# Designing an antibody Fv against a gammaproteobacterial transporter

The target is a transporter from Gammaproteobacteria, possibly one domain of it: MAQSDVTKEEKYAGIEITVNVNQASAQELADLLSGVGIKKAEAIIEYRKQNGDFKNADDLVNVKGIGSATLEKNRERIEL

The starting Fv, with heavy (H:) and light (L:) chains each numbered sequentially: VH: DVQLQESGPGLVKPSQSLSLTCTVTGYSITSVAFWNWIRQFPGNELEWMGYINSVGYTLYNPSLKSRISITRDTSKNQFFLQLNPVTTEDTATYYCARDTNDNDGFDYWGQGTLVTVSA VL: DIKMTQSPSLMSASPGEKVTMTCSASSSIDYVYWYQQKPRSSPKPWIYLTSNLASGVPARFSGSGSGTSYSLTISSMEAEDAATYYCQQDDGIIMTFGAGTKLEIK

Here is the predicted structure of the unmutated complex.
């Protein structure tokens, strides 16, 4: 129970919402990916700018700060 | 069983290039990880220099960006540091180190190699 | 760049004393790492993600903190704890170390 209205997980519970990791802004990634704050989202953007589009969700673990636990938590929400 | 070992010349003249090799055993450098160079100056201060990751993406400390290059040879399971040109201020012990997103920060370090930059 | 400031730079403690050293960040960070280094050796991972002990680290060590202020504590000093301790931050882009706290046994 967050000090704000709801946590990110609670807000999207039971709703299948996805985010395109090759098109989304840093703010959209931070809003929609659990365990991904604005700094980690910016790291995703920077990686994508320099390395090109992600080819699959597993490629996100090549971004500093996105570990396998974070990836598995969000796998259903990730589109390419 | 992951081991990292630095090698290369211990003495380099100013204005020349410093080149070091890190040899990795017990883990493929193409498996998910970040392969770093870190140096320790004579006053014991540590400086992160940069990394190359499992797919060849590099990131450098901005203080070194115009002088540093990190490359790899996946067939030999090695990654390399080139720093060019060097000055006496680059005298330090150079470490290679592994980091992963799922672990204890820099979890494996080489034993370090002293590089002296002297005329 | 986030600057990491460690305090004190040098301290000593007798066996059995409680030891606390600090690490301050120039802007808010999520966590710190700590490394122990003894002479002629490479740094060893010691505490990760602020409060988790690395493998083999004695239970007398603990880490705490948040925001810009972090600490490493030894509940009861042992002679083997004499070393230099470095804190380190990782903001996903740049990694920086503190200058270290040298801890000596009295």
């Amino acid at each position: 129970m967050a000090q704000s209205d709801v946590t990110k997980e609670e807000k999207y519970a039971g709703i299948e919402i996805t985010v395109n990791v090759n098109q989304a802004s840093a703010q959209e990634l931070a809003d929609l990916l659990s365990g991904v704050g604005i700094k980690k989202a910016e790291a995703i953007i920077e990686y994508r700018k320099q390395n090109g589009d992600f080819k699959n969700a597993d490629d996100l673990v090549n971004v500093k700060g996105i570990g396998s636990a974070t990836l598995e938590k969000n796998r259903e929400r990730i589109e390419l | 069983d992951v081991q990292l070992q630095e090698s290369g010349p211990g003495l380099v003249k100013p204005s020349q290039s410093l080149s070091l090799t890190c040899t990795v055993t017990g883990y493929s450098i193409t498996s998910v990880a970040f392969w770093n160079w870190i140096r320790q100056f004579p006053g014991n201060e540590l400086e992160w220099m940069g990394y190359i990751n499992s797919v060849g993406y590099t990131l450098y400390n901005p203080s070194l960006k115009s002088r540093i290059s990190i490359t790899r040879d996946t067939s030999k399971n090695q990654f390399f540091l080139q720093l060019n040109p060097v000055t006496t201020e680059d005298t330090a012990t150079y470490y290679c180190a592994r980091d992963t997103n799922d672990n204890d920060g820099f979890d494996y370090w080489g034993q370090g190699t002293l590089v002296t930059v002297s005329a | 760049d986030i600057k990491m400031t460690q305090s004190p730079s040098l301290m000593s403690a007798s066996p059995g004393e409680k030891v606390t050293m600090t690490c301050s960040a120039s802007s808010s960070i999520d966590y710190v790492y700590w490394y122990q280094q003894k002479p002629r050796s490479s740094p060893k991972p010691w505490i990760y993600l602020t409060s988790n002990l690395a493998s083999g680290v004695p239970a007398r060590f603990s880490g705490s903190g948040s925001g810009t202020s972090y600490s490493l504590t030894i509940s009861s000093m042992e002679a083997e704890d004499a070393a230099t301790y470095y804190c380190q931050q990782d903001d996903g882009i740049i990694m920086t170390f503190g200058a270290g706290t040298k801890l000596e046994i009295k």

Every structure and binding outcome here is a prediction from a modeled interface, not a measurement.

## The heavy-chain loops CDR-H3 and CDR-H2

H:N101, in CDR-H3, hydrogen-bonds to the backbone of target V61, V63, G65 and I66 and lies against the loop from K64 to G67. Relative to the starting baseline, would H:N101Q be expected to raise or lower binding?

Result: Lower it, most likely. The model cannot place this design with confidence. Glutamine keeps the amide, but its extra methylene probably pushes that group out of register with the target backbone.

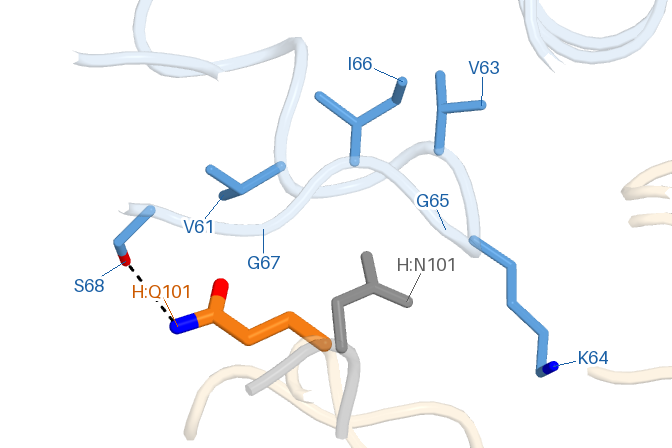
H:N101Q beside target V61 and V63 to S68, with the old side chain in gray, the new one in orange and target residues in blue. In every panel, a dashed line is a polar contact in that particular model; the discussion ignores those that don't recur across predictions.

Is H:N101T, which replaces the same backbone-binding amide with a hydroxyl, predicted to strengthen or weaken binding?

Result: Predicted to weaken it greatly. Again the pose is uncertain. A short, branched threonine presumably cannot reproduce asparagine's arrangement of donor and acceptor.

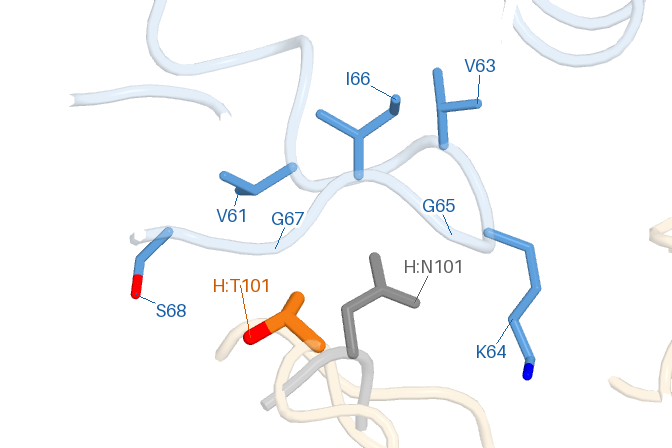
H:N101T, laid onto the earlier design's pose, with target V61 and V63 to S68.

H:L59, in CDR-H2, has no consistent contact with the target. Suppose H:L59Q were present: would the Fv be modeled as a poorer binder?

Result: No, a better one, and this design becomes the baseline. The glutamine only grazes target E46, too little to explain the gain, though a polar group may suit this polar helix face.

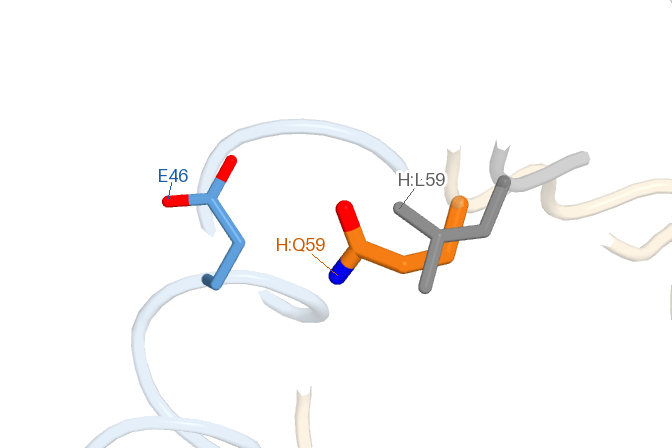
H:L59Q with target E46.

Does H:N101R, which sets a long cation where asparagine meets the target loop's backbone, strengthen the predicted hold?

Result: No, predicted binding gets much weaker. No reliable pose emerges. Arginine is probably too long for the site, and its charge may sit poorly near target K64.

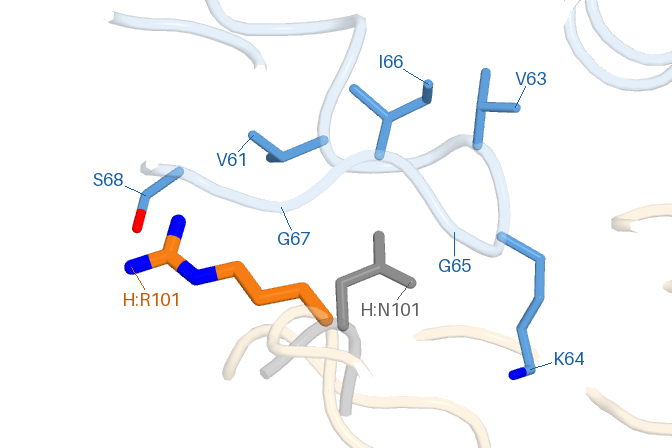
H:N101R with target V61 and V63 to S68.

What's the likely effect of H:N101G, which removes that hydrogen-bonding side chain altogether?

Result: Likely a loss in binding. The glycine's backbone hydrogen-bonds to the backbone of target G65 and I66, but the bonds to V61 and V63 are gone. With larger and smaller residues both losing, asparagine's particular geometry seems to be what counts.

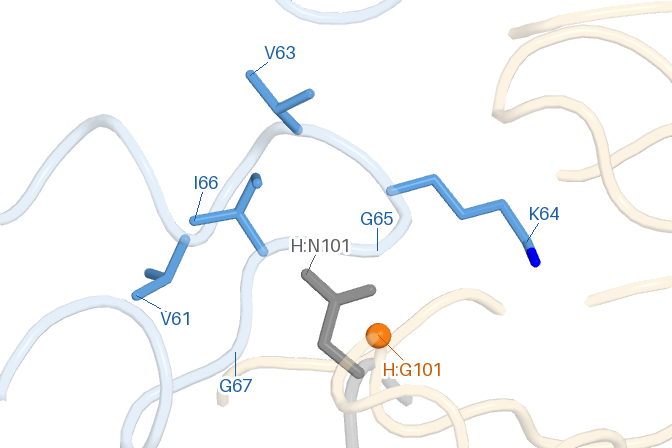
H:N101G with target V61 and V63 to G67.

In the baseline, H:T58 of CDR-H2 hydrogen-bonds to target Q50 through both backbone and side chain. Would H:T58E be expected to raise or lower binding?

Result: Neither; predicted binding is essentially unchanged, and the baseline keeps threonine. The glutamate only brushes Q50, while L:D90 settles against target K64. Either the lost bonds contribute little or the new contact offsets them.

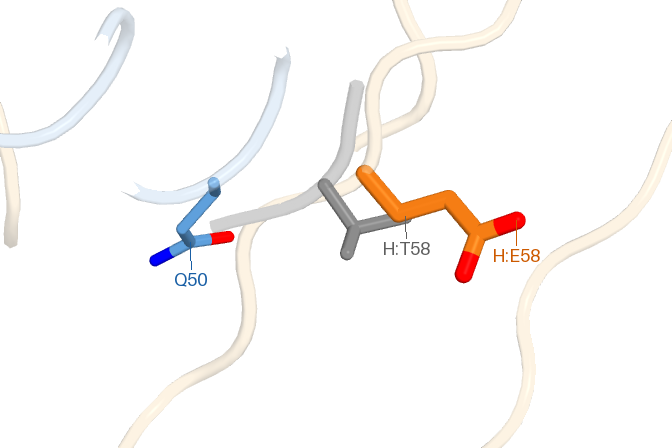
H:T58E with target Q50.

## The light-chain loops CDR-L1 and CDR-L3

L:I29, in CDR-L1, makes no lasting contact with the target. Is L:I29S predicted to strengthen or weaken binding?

Result: Neither; predicted binding stays about the same, and the mutation is not kept. Serine also stays clear of the target, which is probably why it makes no difference.

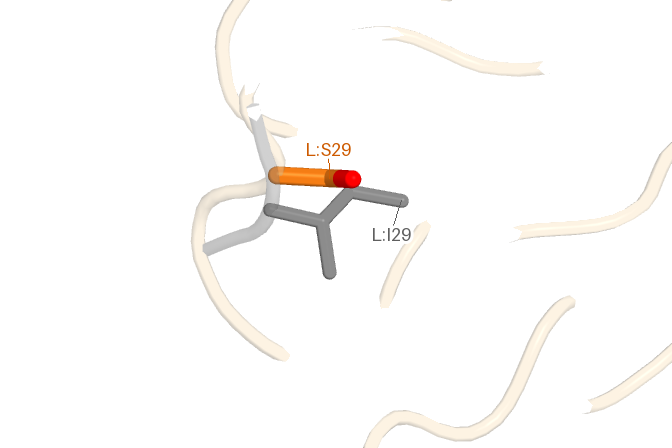
L:I29S, with no target residue close enough to draw.

L:D91, in CDR-L3, just grazes target K39. With L:D91S present, would the Fv be modeled as a poorer binder?

Result: No, about as good as before, and the baseline stands. Serine grazes K39 too. The aspartate forms no salt bridge there, so its charge is probably contributing little.

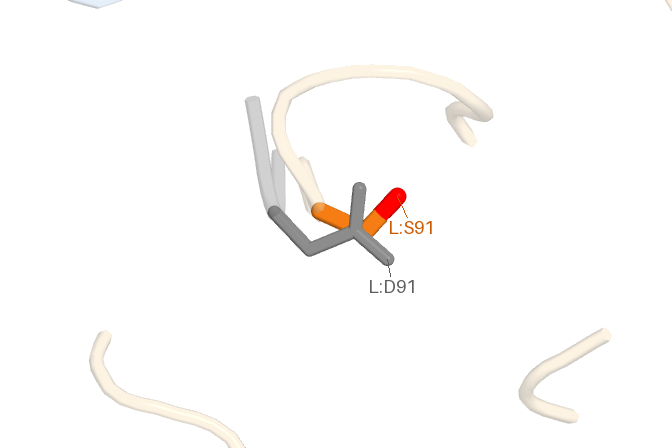
L:D91S, with no target residue near enough to be shown.

Next door, L:G92 lightly touches target A43 and K64. Does L:G92R strengthen the predicted hold?

Result: No, predicted binding gets weaker. The arginine reaches target K39 and lies against it, bringing like charges together. Repulsion probably outweighs the added contact.

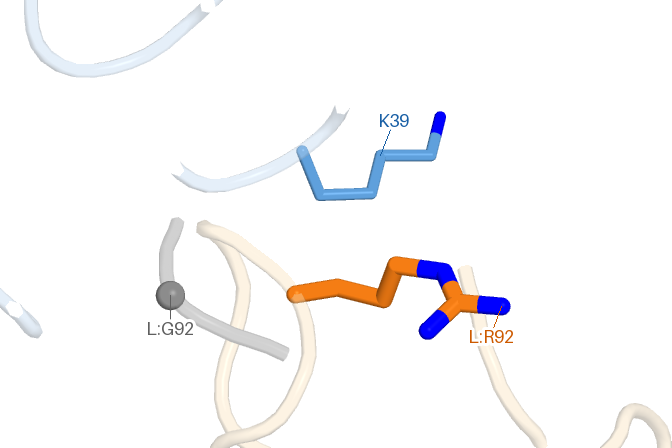
L:G92R with target K39, the old binder laid onto the new pose.

What's the likely effect of L:G92Y, which puts an aromatic ring on that same lightly engaged glycine?

Result: Likely a large gain in binding, and this is the new baseline. The tyrosine nestles against target K39, K40, K64 and G65. In addition, the L:S28 backbone hydrogen-bonds to K39, and L:I93 meets target E46. A broad, uncharged ring can lie along the hydrocarbon stems of lysines, plausibly bridging the target's helix and loop without arginine's repulsion.

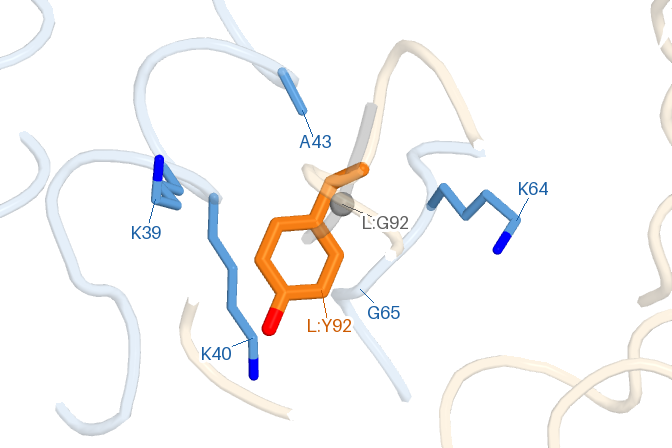
L:G92Y with target K39, K40, A43, K64 and G65.

## Contacts across both chains

In this baseline, H:V32 of CDR-H1 barely reaches target V61, H:T58 only skims target Q50, and H:D99 of CDR-H3 lies against target K64 in a salt bridge. Would H:V32L, H:T58E and H:D99A together be expected to raise or lower binding?

Result: Raise it, most likely, and all three enter the baseline. Leucine rests against V61, glutamate still skims Q50, and alanine scarcely reaches K64. The H:D99 salt bridge is lost, as is a hydrogen bond from H:S54 to target N62. Closer hydrophobic contact may help, but no single mutation can be credited; H:T58E alone was neutral on an earlier baseline.

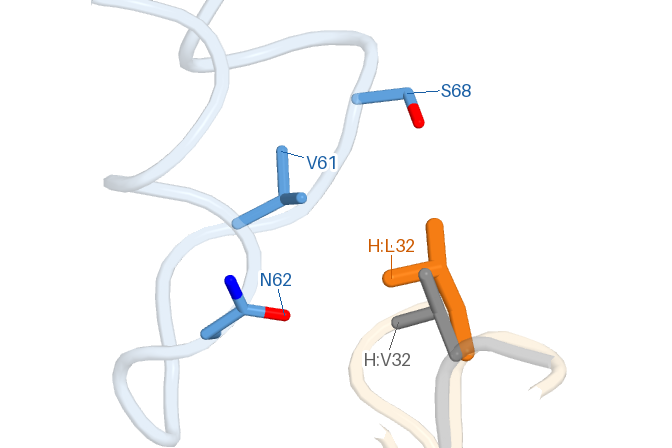
H:V32L with target V61, N62 and S68.

H:Y57, in CDR-H2, lies against target Y47, Q50 and N51 and hydrogen-bonds to Q50. H:N101 still grips the target loop's backbone, and the L:S28 backbone, in CDR-L1, bonds to target K39. Is the combination of H:Y57L, H:N101S and L:S28Q predicted to strengthen or weaken binding?

Result: Predicted to weaken it. Leucine keeps Y47 and N51 but loses Q50, serine only brushes V61 and G65 to G67, and glutamine merely grazes K39. L:D30 gains contact with K39, while H:F34 loses target V63. The earlier designs make H:N101S a natural suspect, but all three positions give up hydrogen bonds, so the blame cannot be assigned.

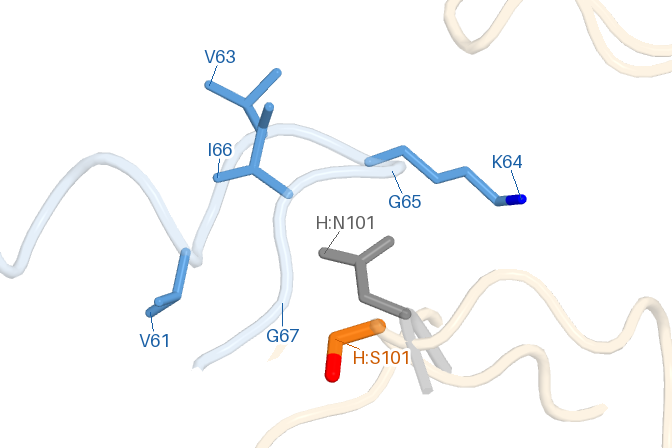
H:N101S with target V61 and V63 to G67.

L:Y92 spans target K39, K40, K64 and G65. Suppose L:Y92Q were present: would the Fv be modeled as a poorer binder?

Result: Yes, a far poorer one. Glutamine keeps K40, K64 and G65 but lets go of K39. The L:S28 bond to K39 also disappears, along with the contacts of L:I93 with target E46 and H:Y57 with target N51. Being uncharged is apparently not enough here; the ring's breadth may also steady the surrounding interface.

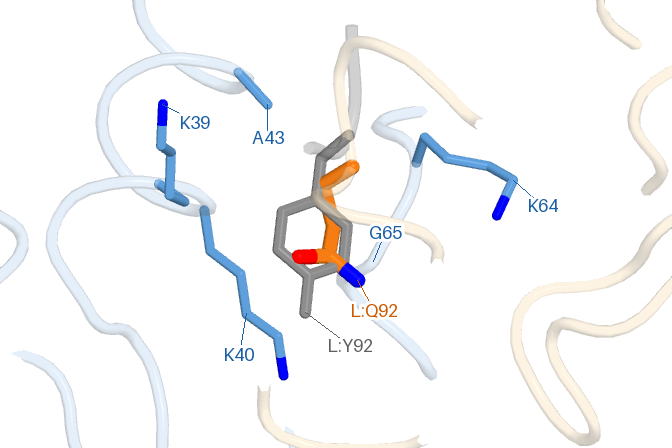
L:Y92Q with target K39, K40, A43, K64 and G65.

## CDR-H1 and the target's N62 to K64 stretch

H:F34 lies across target N62, V63 and K64. Does the flexible side chain introduced by H:F34M strengthen the predicted hold?

Result: No, predicted binding gets much weaker. Methionine retains only K64, and H:N101 loses close contact with target G65, although L:D90 gains contact with K64. A slender chain probably cannot cover the stretch as a flat ring does.

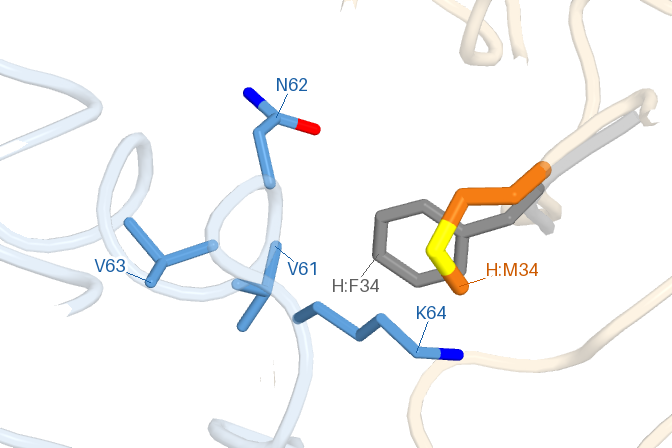
H:F34M with target V61 to K64.

What's the likely effect of H:F34L, a branched aliphatic residue in place of that same ring over target N62 to K64?

Result: Likely a large loss in binding. Leucine too retains only K64, and L:D90 again moves against that lysine. H:N101 loses its contact with K64 and its bonds to the backbone of target V63 and G65. Hydrophobicity alone seems insufficient, and the ring may help keep the target loop aligned with the asparagine.

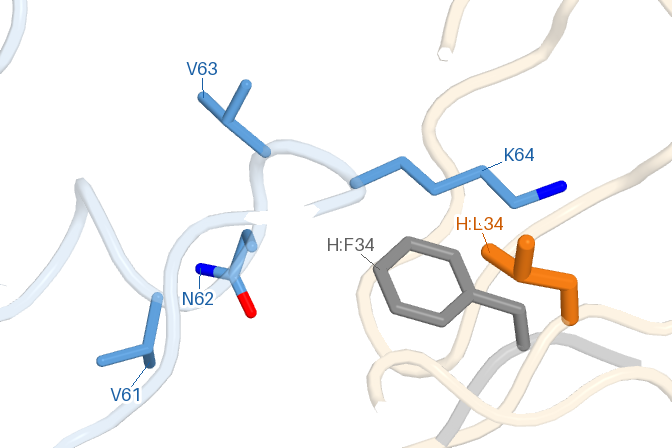
H:F34L with target V61 to K64.

## What the target wants from a binder

The best design carries H:V32L, H:T58E, H:L59Q, H:D99A and L:G92Y. It is predicted to bind far better than the start, with a confidently modeled interface.

Its sequence is: VH: DVQLQESGPGLVKPSQSLSLTCTVTGYSITSLAFWNWIRQFPGNELEWMGYINSVGYEQYNPSLKSRISITRDTSKNQFFLQLNPVTTEDTATYYCARATNDNDGFDYWGQGTLVTVSA VL: DIKMTQSPSLMSASPGEKVTMTCSASSSIDYVYWYQQKPRSSPKPWIYLTSNLASGVPARFSGSGSGTSYSLTISSMEAEDAATYYCQQDDYIIMTFGAGTKLEIK

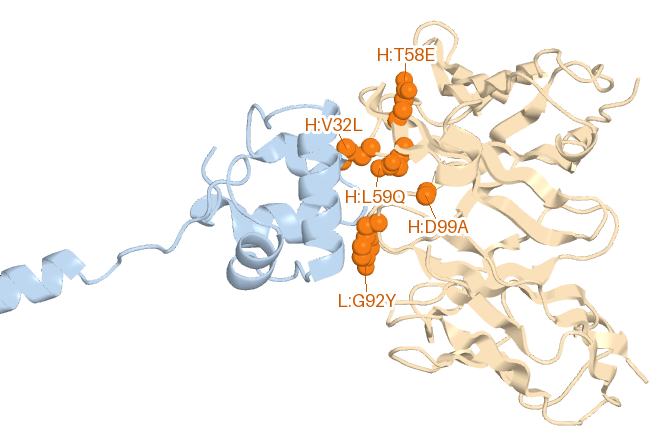
The whole final complex, with the target pale blue, the binder pale orange and the side chains that differ from the start as orange spheres.

The predictions favor a binder built around the target's V61 to G67 segment and the nearby lysines K39 and K40. Three positions stand out: asparagine at H:101 to hydrogen-bond to the backbone, phenylalanine at H:34 to cover N62 to K64, and tyrosine at L:92 to lie among the lysines.

Around that core, the model shows H:L32 against target V61, H:Y57 along target Y47, Q50 and N51, and H:Q59, favored over leucine, now hydrogen-bonding to Q50. Target K64 keeps a salt bridge with L:D90, while the one from H:D99 is dispensable, at least alongside its companion mutations. H:58, L:29 and L:91 tolerate the single mutations tried.

The predictions argue against lengthening, shortening or branching the side chain at H:101, replacing the rings at H:34 or L:92 with nonaromatic residues, and putting positive charge beside target K39.